Mutating a nanobody at its interface with YoeB

The starting design was a 126-residue nanobody whose CDR2 and CDR3 loops sat against the N-terminal part of YoeB, a bacterial endoribonuclease. All structures and changes in binding described here came from computation, and none was measured.

Target sequence: MWKVEYTKQAVKDLEKIKQASLTSSVKGLVEILKVNPYQNPPPYEKLVGDLSGAYSRRINIKHRLVYSIDKDKRYVRILRMWTHYE

Starting nanobody: QVQLQESGGGLVQAGGSLRLSCAASGGVSRLLIMAWFRQAPGKAREFAAGILIILDTKDYEDSVKGRFTISRDNAKNTMYLQMNSLKPEDTAVYYCAAALPSPSIIVFGEKFYSYWGKGTQVTVSS

A model of the two together, with the target as the first chain:
């Protein structure tokens, strides 16, 4: 099992996820990350540019869960839960 | 200030069951996570089970997975630990713990919990 941790910003994003009624969707993704952060399906993207080394999974059509993986310590770090790009 | 009060400990035969309760009061709307830790005689205190409240995600230490069930009644601000198929190795003082949001949260890490109950003794006889 992989341990999951949350950055300060990810904790703030959780309040917005609750307000948007997306907690069940996020919970489902977090459970996948605990088992295998590389599991496919559901698909994920490896990010490039400023977020190189991070990963993204869709929460819905507008929101993404962004995280990094520490293979040596077997941690997944939740960085952001983006509410939208409008 | 958050205050935590455990109850439900006691003496039970191996294979038996107990249900622990942890009532939380004071500042409870800001709690991020609640957990049960346990400390066996002569050992370090270790994580047993926890709930990240917003997501209702539950985590268990491997030795209790499948036997212990953590739950929370949000209306009563009370967390429960249902302990089934108890073994002598489960003998310990069980502590309720809680954390507010902080710069980072590691569910299994004792040092990330700011509020602690006084503990309740669970003794499992063979």
């Amino acid at each position: 099992m992989w341990k999951v941790e949350y950055t300060k910003q990810a904790v703030k994003d959780l309040e917005k996820i609750k307000q948007a009624s997306l907690t069940s969707s996020v919970k489902g993704l977090v459970e996948i990350l605990k088992v295998n952060p590389y599991q496919n399906p559901p698909p994920y993207e490896k990010l490039v540019g400023d977020l190189s080394g991070a990963y993204s999974r869709r929460i819905n059509i507008k929101h993404r869960l962004v995280y990094s993986i520490d293979k040596d310590k077997r941690y997944v770090r939740i960085l952001r839960m983006w509410t939208h790009y409008e | 200030q958050v205050q935590l009060q455990e109850s439900g400990g006691g003496l039970v035969q191996a294979g038996g069951s107990l249900r622990l309760s942890c009532a939380a009061s004071g500042g409870v709307s800001r709690l991020l996570i609640m957990a049960w830790f346990r400390q066996a005689p002569g050992k370090a205190r270790e994580f047993a089970a926890g709930i990240l409240i917003i997501l209702d995600t539950k985590d268990y230490e491997d030795s209790v997975k499948g036997r212990f069930t953590i739950s929370r009644d949000n209306a009563k601000n009370t967390m429960y630990l249902q302990m089934n198929s108890l073994k002598p190795e489960d003998t310990a003082v069980y502590y309720c713990a809680a954390a507010l949001p902080s710069p980072s949260i590691i569910v299994f890490g004792e040092k990330f919990y700011s509020y602690w109950g006084k503990g309740t003794q669970v003794t499992v006889s063979s």

Residues are numbered sequentially along each chain, not by an antibody scheme. In CDR2, L52 lay against target Y6, I54 against target L14, E15 and K18, and L55 against target L14, T23 and V26, a mostly helical surface. Binder D56 held target K27 by a backbone hydrogen bond and a salt bridge, binder T57 leaned on the same lysine, and binder D59 formed a salt bridge with target K34. In CDR3, P101 met target V11, P103 shared a backbone hydrogen bond with target K8, and F108 rested on target K3. Each nanobody mutant was compared with the reference, the best design up to that point.

The first mutant, L55→F + P101→L, underperformed the starting design in silico. Both mutations enlarged side chains already in nonpolar contacts, one at target L14, T23 and V26, the other at target V11. The mutant could not be placed reliably, so crowding is only an inference, and neither mutation can be singled out.

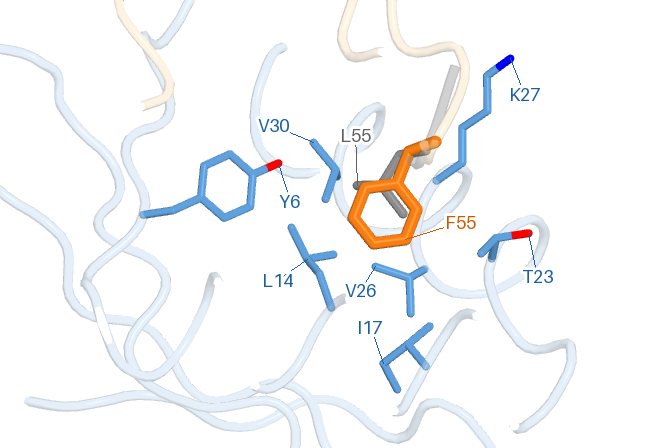
L55→F laid onto the reference pose near target L14, T23 and V26, with the old side chain gray, the new one orange and target residues blue. Only one of the repeated predictions is pictured each time, with dashes for its possible hydrogen bonds; the text follows the consensus of the predictions, so the two can differ.

I105→V, in CDR3, was predicted to be tolerated, without gain, and the reference stayed. Isoleucine had brushed target strand residues V4, E5 and Y6, and valine, one carbon smaller, still grazed the last two. Such light contact presumably left little to lose.

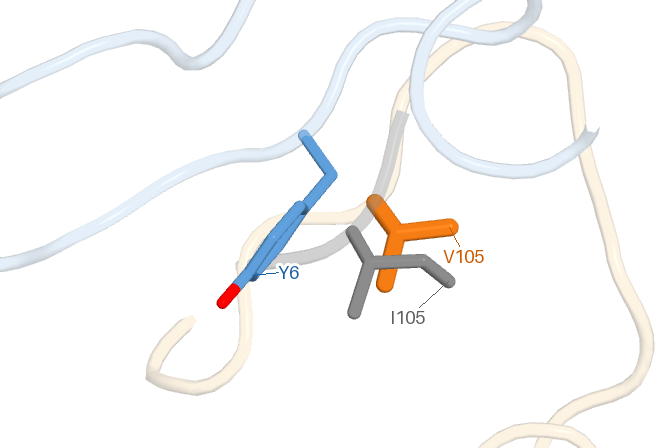
I105→V beside target Y6.

With T57→W, the modelled interaction got weaker. The small threonine had fitted against target K27, between two binder aspartates engaged in salt bridges. A bulky indole ring may have been hard to accommodate there, although no dependable structure emerged to confirm it.

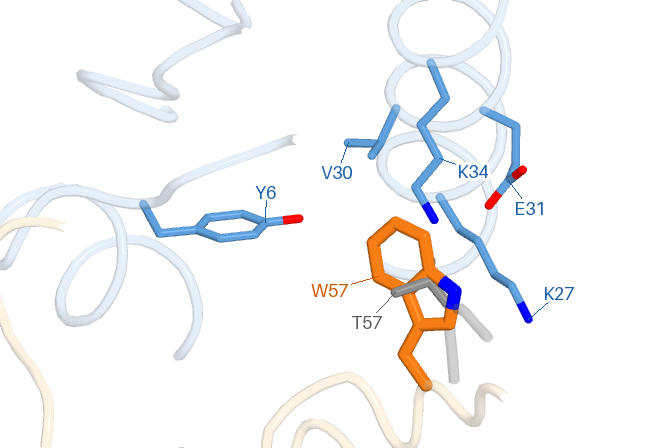
T57→W with target Y6, K27, V30, E31 and K34.

The calculation disfavored L55→N + I105→L and left its placement uncertain. Asparagine brought a polar amide to where leucine had met target L14 and V26, and burying an amide without hydrogen-bond partners is generally costly. That is a plausible cause, but the altered branching at binder position 105 may also have contributed.

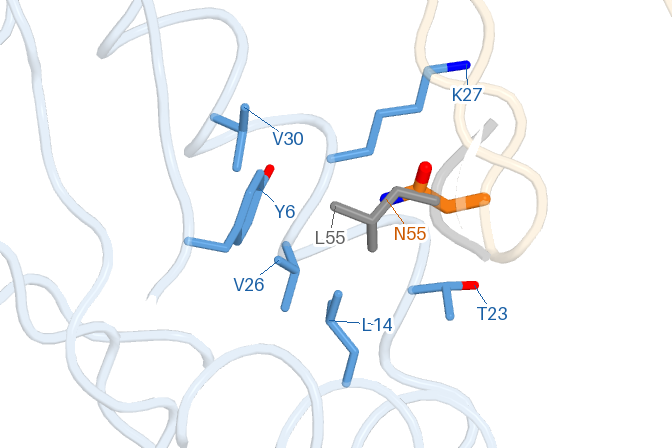
L55→N laid onto the reference pose, near target L14, T23 and V26.

L52→F + T57→W was computed to be unfavorable. Aromatic rings replaced the smaller side chains that had touched target Y6 and K27, and no trustworthy complex resulted. Since the tryptophan had already underperformed alone, this pair revealed little about the phenylalanine.

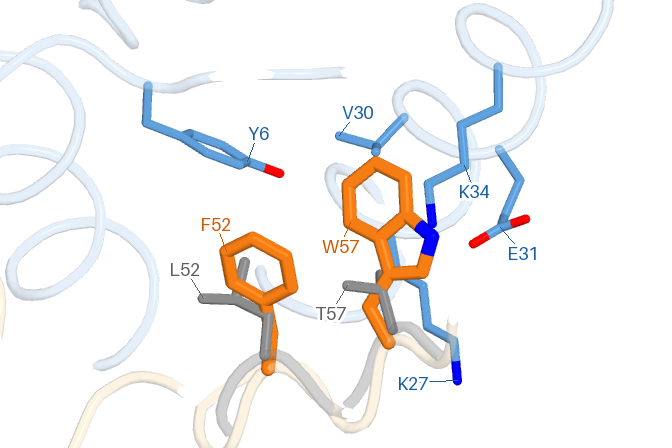
L52→F + T57→W laid onto the reference pose, near target Y6, K27 and V30.

D59→L was predicted to be damaging. Leucine is close to aspartate in shape but has no charge, so it could not keep the salt bridge with target K34. The new contacts were unresolved, but losing that charge pair is the simplest explanation.

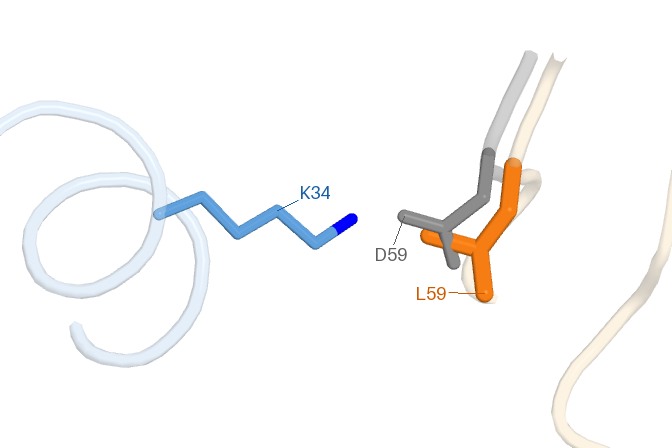
D59→L beside target K34.

S102→G, in CDR3, was favored by the calculation and became the reference. Serine had only skimmed target K8, and glycine made no lasting contact, so the contacts do not explain the gain. Glycine allows backbone angles that other residues resist, which may have helped between binder P101 and P103.

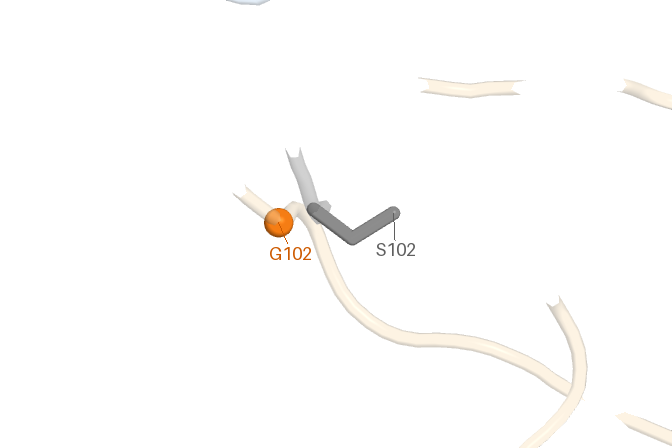
S102→G, with no target residue close enough to be drawn.

Against this new reference, I54→L made the modelled interaction much weaker. Isoleucine had lain along target L14, E15 and K18, whereas the mutant had no well-defined position. The two side chains are equal in size and similarly hydrophobic, but isoleucine branches closer to the backbone, which suggests that this site was sensitive to shape.

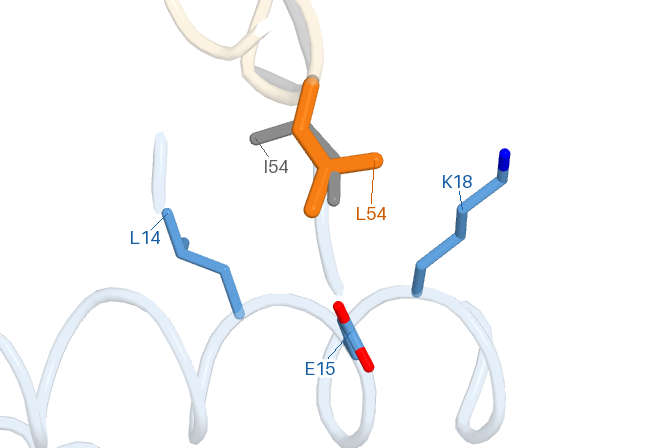
I54→L with target L14, E15 and K18.

I54→D was computed to be highly unfavorable. An aspartate might in principle have paired with target K18, but no reliable arrangement was found. The mutation probably gave up nonpolar contact with target L14 while bringing a negative charge near target E15. A nearby lysine does not guarantee a useful salt bridge.

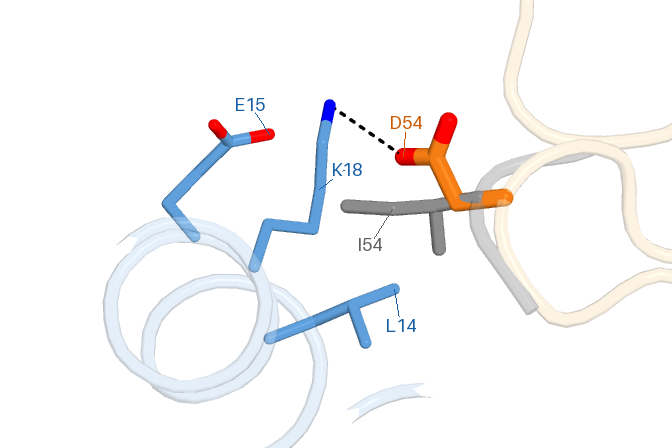
I54→D with target L14, E15 and K18.

F108→Y left the modelled interaction about the same and was not kept. Tyrosine preserved the contact with target K3 and added a hydrogen bond to the backbone of target V4, while binder S104 gained contact with target T7. A new hydrogen bond often just replaces one to water, which may be why no advantage followed.

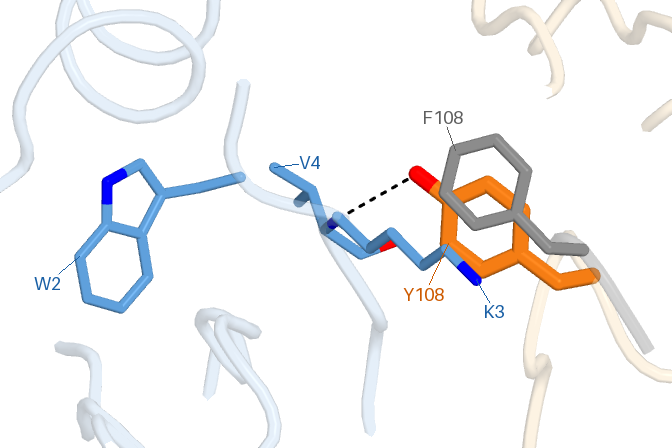
F108→Y with target W2, K3 and V4.

L55→S + S104→N underperformed by a wide margin in silico. Serine is small and polar, and probably could not cover target L14, T23 and V26 as leucine had. Binder S104 had made only faint contact with target Y6, making position 55 the likelier cause, but the mutations were not separated and the mutant's geometry was uncertain.

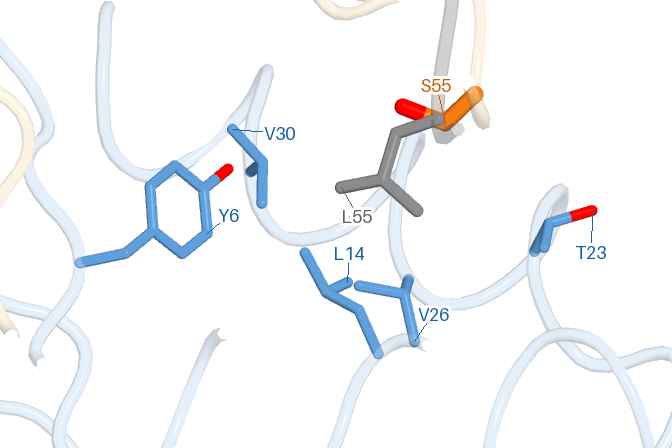
L55→S laid onto the reference pose, near target L14, T23 and V26.

I54→Y + V107→Y was strongly disfavored by the calculation. Large rings replaced two compact, branched side chains, one seated on the target helix bearing L14, the other just reaching target V4. No convincing complex was obtained. The result matched the earlier sensitivity of position 54, though the second tyrosine may have added to the loss.

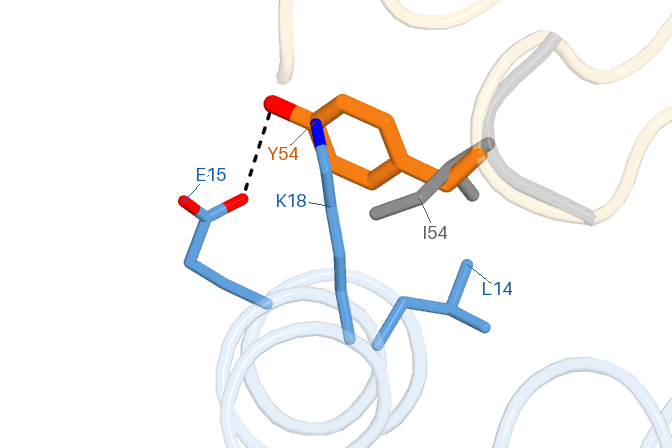
I54→Y with target L14, E15 and K18.

For L55→M + G102→W, the predicted damage was large, and the nanobody's placement was unclear. Methionine kept a nonpolar side chain for the patch around target L14 and V26, but a more flexible one. Tryptophan replaced a glycine that had no persistent target contact, and may have restricted the loop. Either change could have been responsible.

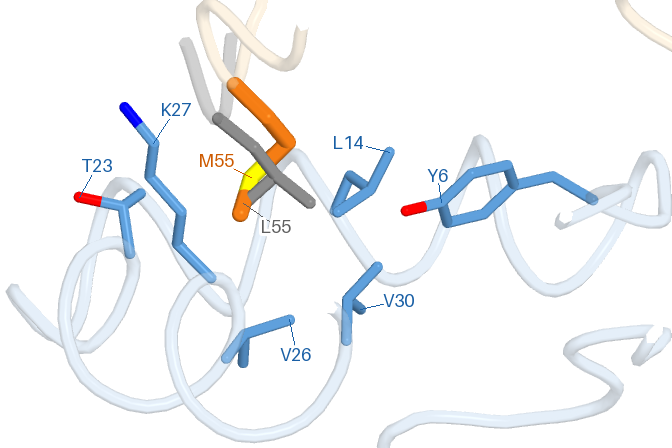
L55→M with target Y6, L14, T23 and V26.

The modelled interaction got far weaker with L55→Y + D56→V. Tyrosine brought bulk and a hydroxyl to leucine's site at target L14, T23 and V26, while valine removed the charge that had paired with target K27. Both are plausible liabilities, and without single mutants or a reliable structure they could not be told apart.

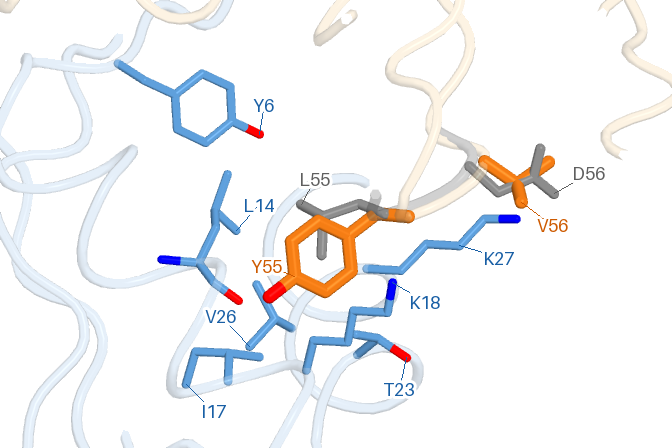
L55→Y + D56→V laid onto the reference pose, near target L14, T23, V26 and K27.

F108→S greatly outperformed the reference in silico and was carried forward alongside G102. Phenylalanine had rested on target K3, which serine hardly reached, yet over in CDR2, L55 gained contact with target Y6. One reading is that removing the ring let the nanobody settle differently, which would also fit the lack of gain with tyrosine. A side chain can touch the target without helping.

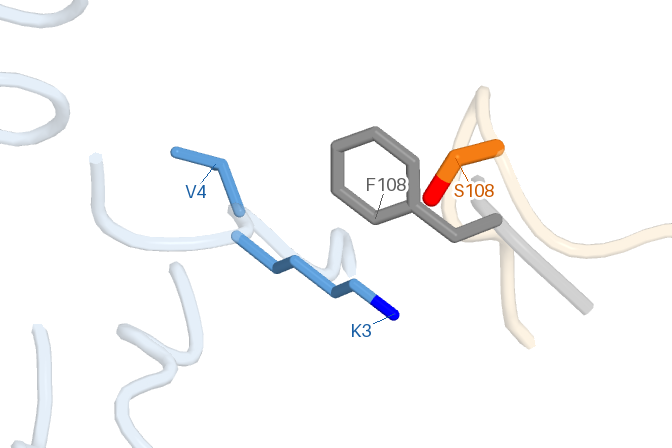
F108→S with target K3 and V4.

On that background, I54→H was predicted to be severely damaging. Isoleucine's close contact was now with target L14 alone. Histidine kept it and added a hydrogen bond to target E15, and binder S104 gained one to target E5. These contacts do not account for the loss, but together with the earlier substitutions, the result suggests that isoleucine's particular nonpolar shape mattered more than added polar bonds.

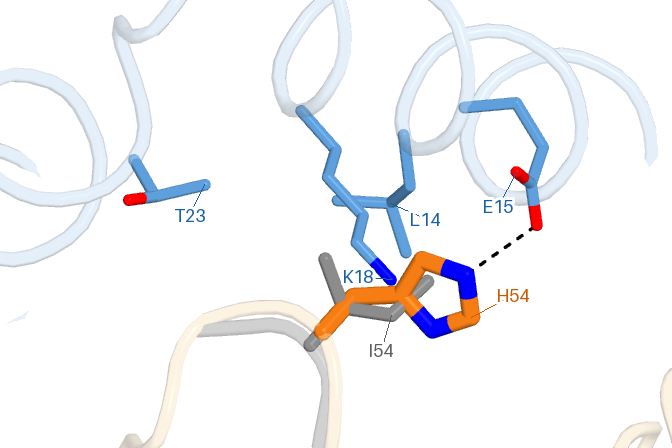
I54→H with target L14, E15, K18 and T23.

The calculation heavily disfavored S104→I + S108→L, and gave no dependable view of its contacts. In the reference, S104 had lain against target E5, a charged neighbor probably better suited to a hydroxyl than to a hydrocarbon. Leucine restored bulk near target K3 and may have undone the benefit of serine. The share of each remained unknown.

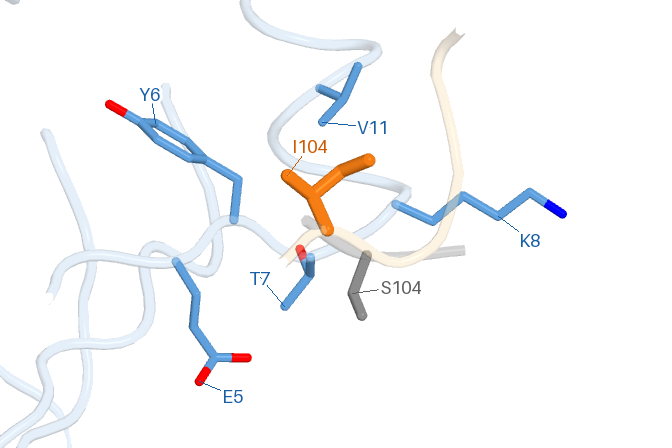
S104→I with target E5, Y6, T7, K8 and V11.

With T57→S + P103→R, the modelled interaction got stronger, and both mutations entered the reference. Binder position 57 traded its contact with target K27 for a hydrogen bond to target K34. Arginine lost proline's backbone hydrogen bond with target K8 and only grazed target K8 and V11. Binder S104 gained contact with target T7, while binder P101 lost contact with target V11. The new hydrogen bond or a rearranged CDR3 could explain the gain, but neither mutation was tested alone.

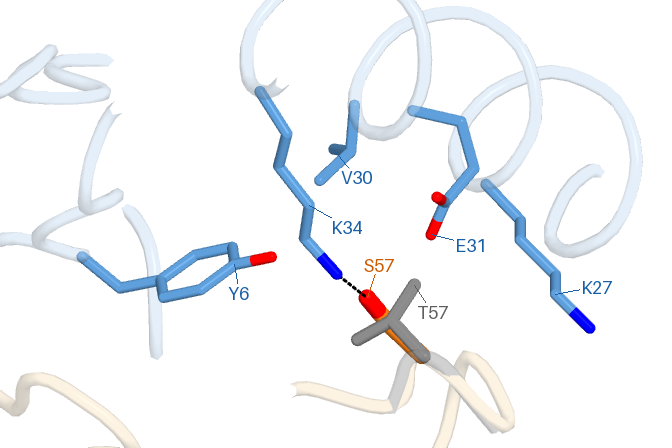
T57→S with target K27, V30, E31 and K34.

I106→L was computed to be roughly neutral and was not adopted. Isoleucine had sat against target E5. Leucine reached target K3 and Y75 as well, and binder I105 picked up target V11. The wider contact brought no predicted advantage, and the same swap that had been so costly at position 54 was tolerated here.

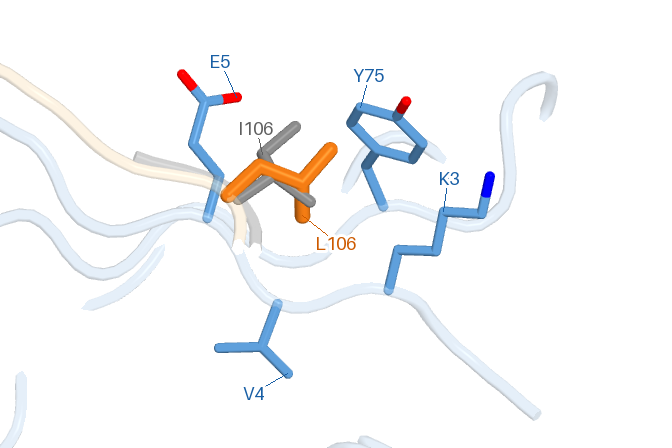
I106→L with target K3, V4, E5 and Y75.

The best design overall carried T57→S + S102→G + P103→R + F108→S. It far outperformed the starting nanobody in silico, and its interface was predicted with confidence.

Final nanobody: QVQLQESGGGLVQAGGSLRLSCAASGGVSRLLIMAWFRQAPGKAREFAAGILIILDSKDYEDSVKGRFTISRDNAKNTMYLQMNSLKPEDTAVYYCAAALPGRSIIVSGEKFYSYWGKGTQVTVSS

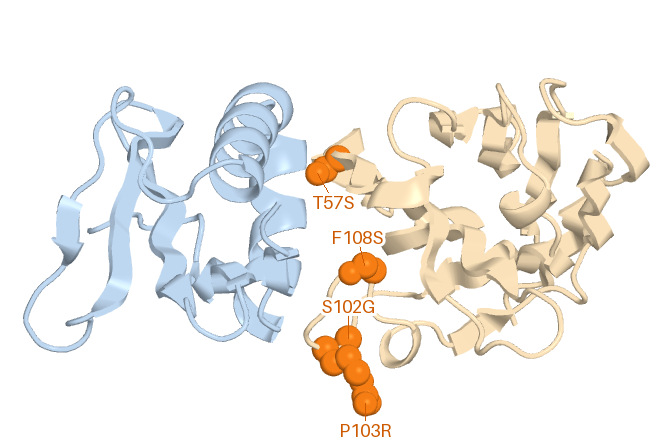
The final complex, with YoeB pale blue, the nanobody pale orange and the side chains that differ from the start as orange spheres.

Against this face of YoeB, the predictions favored a CDR2 with branched aliphatic side chains gathered around target L14. Binder L52 also touched target Y6, binder I54 reached target K18, and binder L55 covered target Y6, T23 and V26. The evidence was clearest for isoleucine at 54, where every replacement was strongly disfavored. Every mutant lacking L55 also underperformed, though each carried a second mutation. Beside this cluster, the favored design met the target's lysines with acidic and small polar groups: binder D56 paired with target K27, while binder D59, S57 and a backbone hydrogen bond from binder K58 engaged target K34.

The remaining contacts came from L32 in CDR1, against target V11, and from CDR3, where S104 met target T7, I105 lay against target Y6 with a hydrogen bond between their backbones, and I106 met target E5. In CDR3 the predictions favored glycine at 102 and serine at 108, accepted arginine at 103 together with serine at 57, and tolerated modest aliphatic changes at 105 and 106. They argued against adding rings to CDR2, making its nonpolar cluster polar, removing the charge at 59 or keeping an aromatic residue at 108, and against choosing a mutation simply because it adds contacts.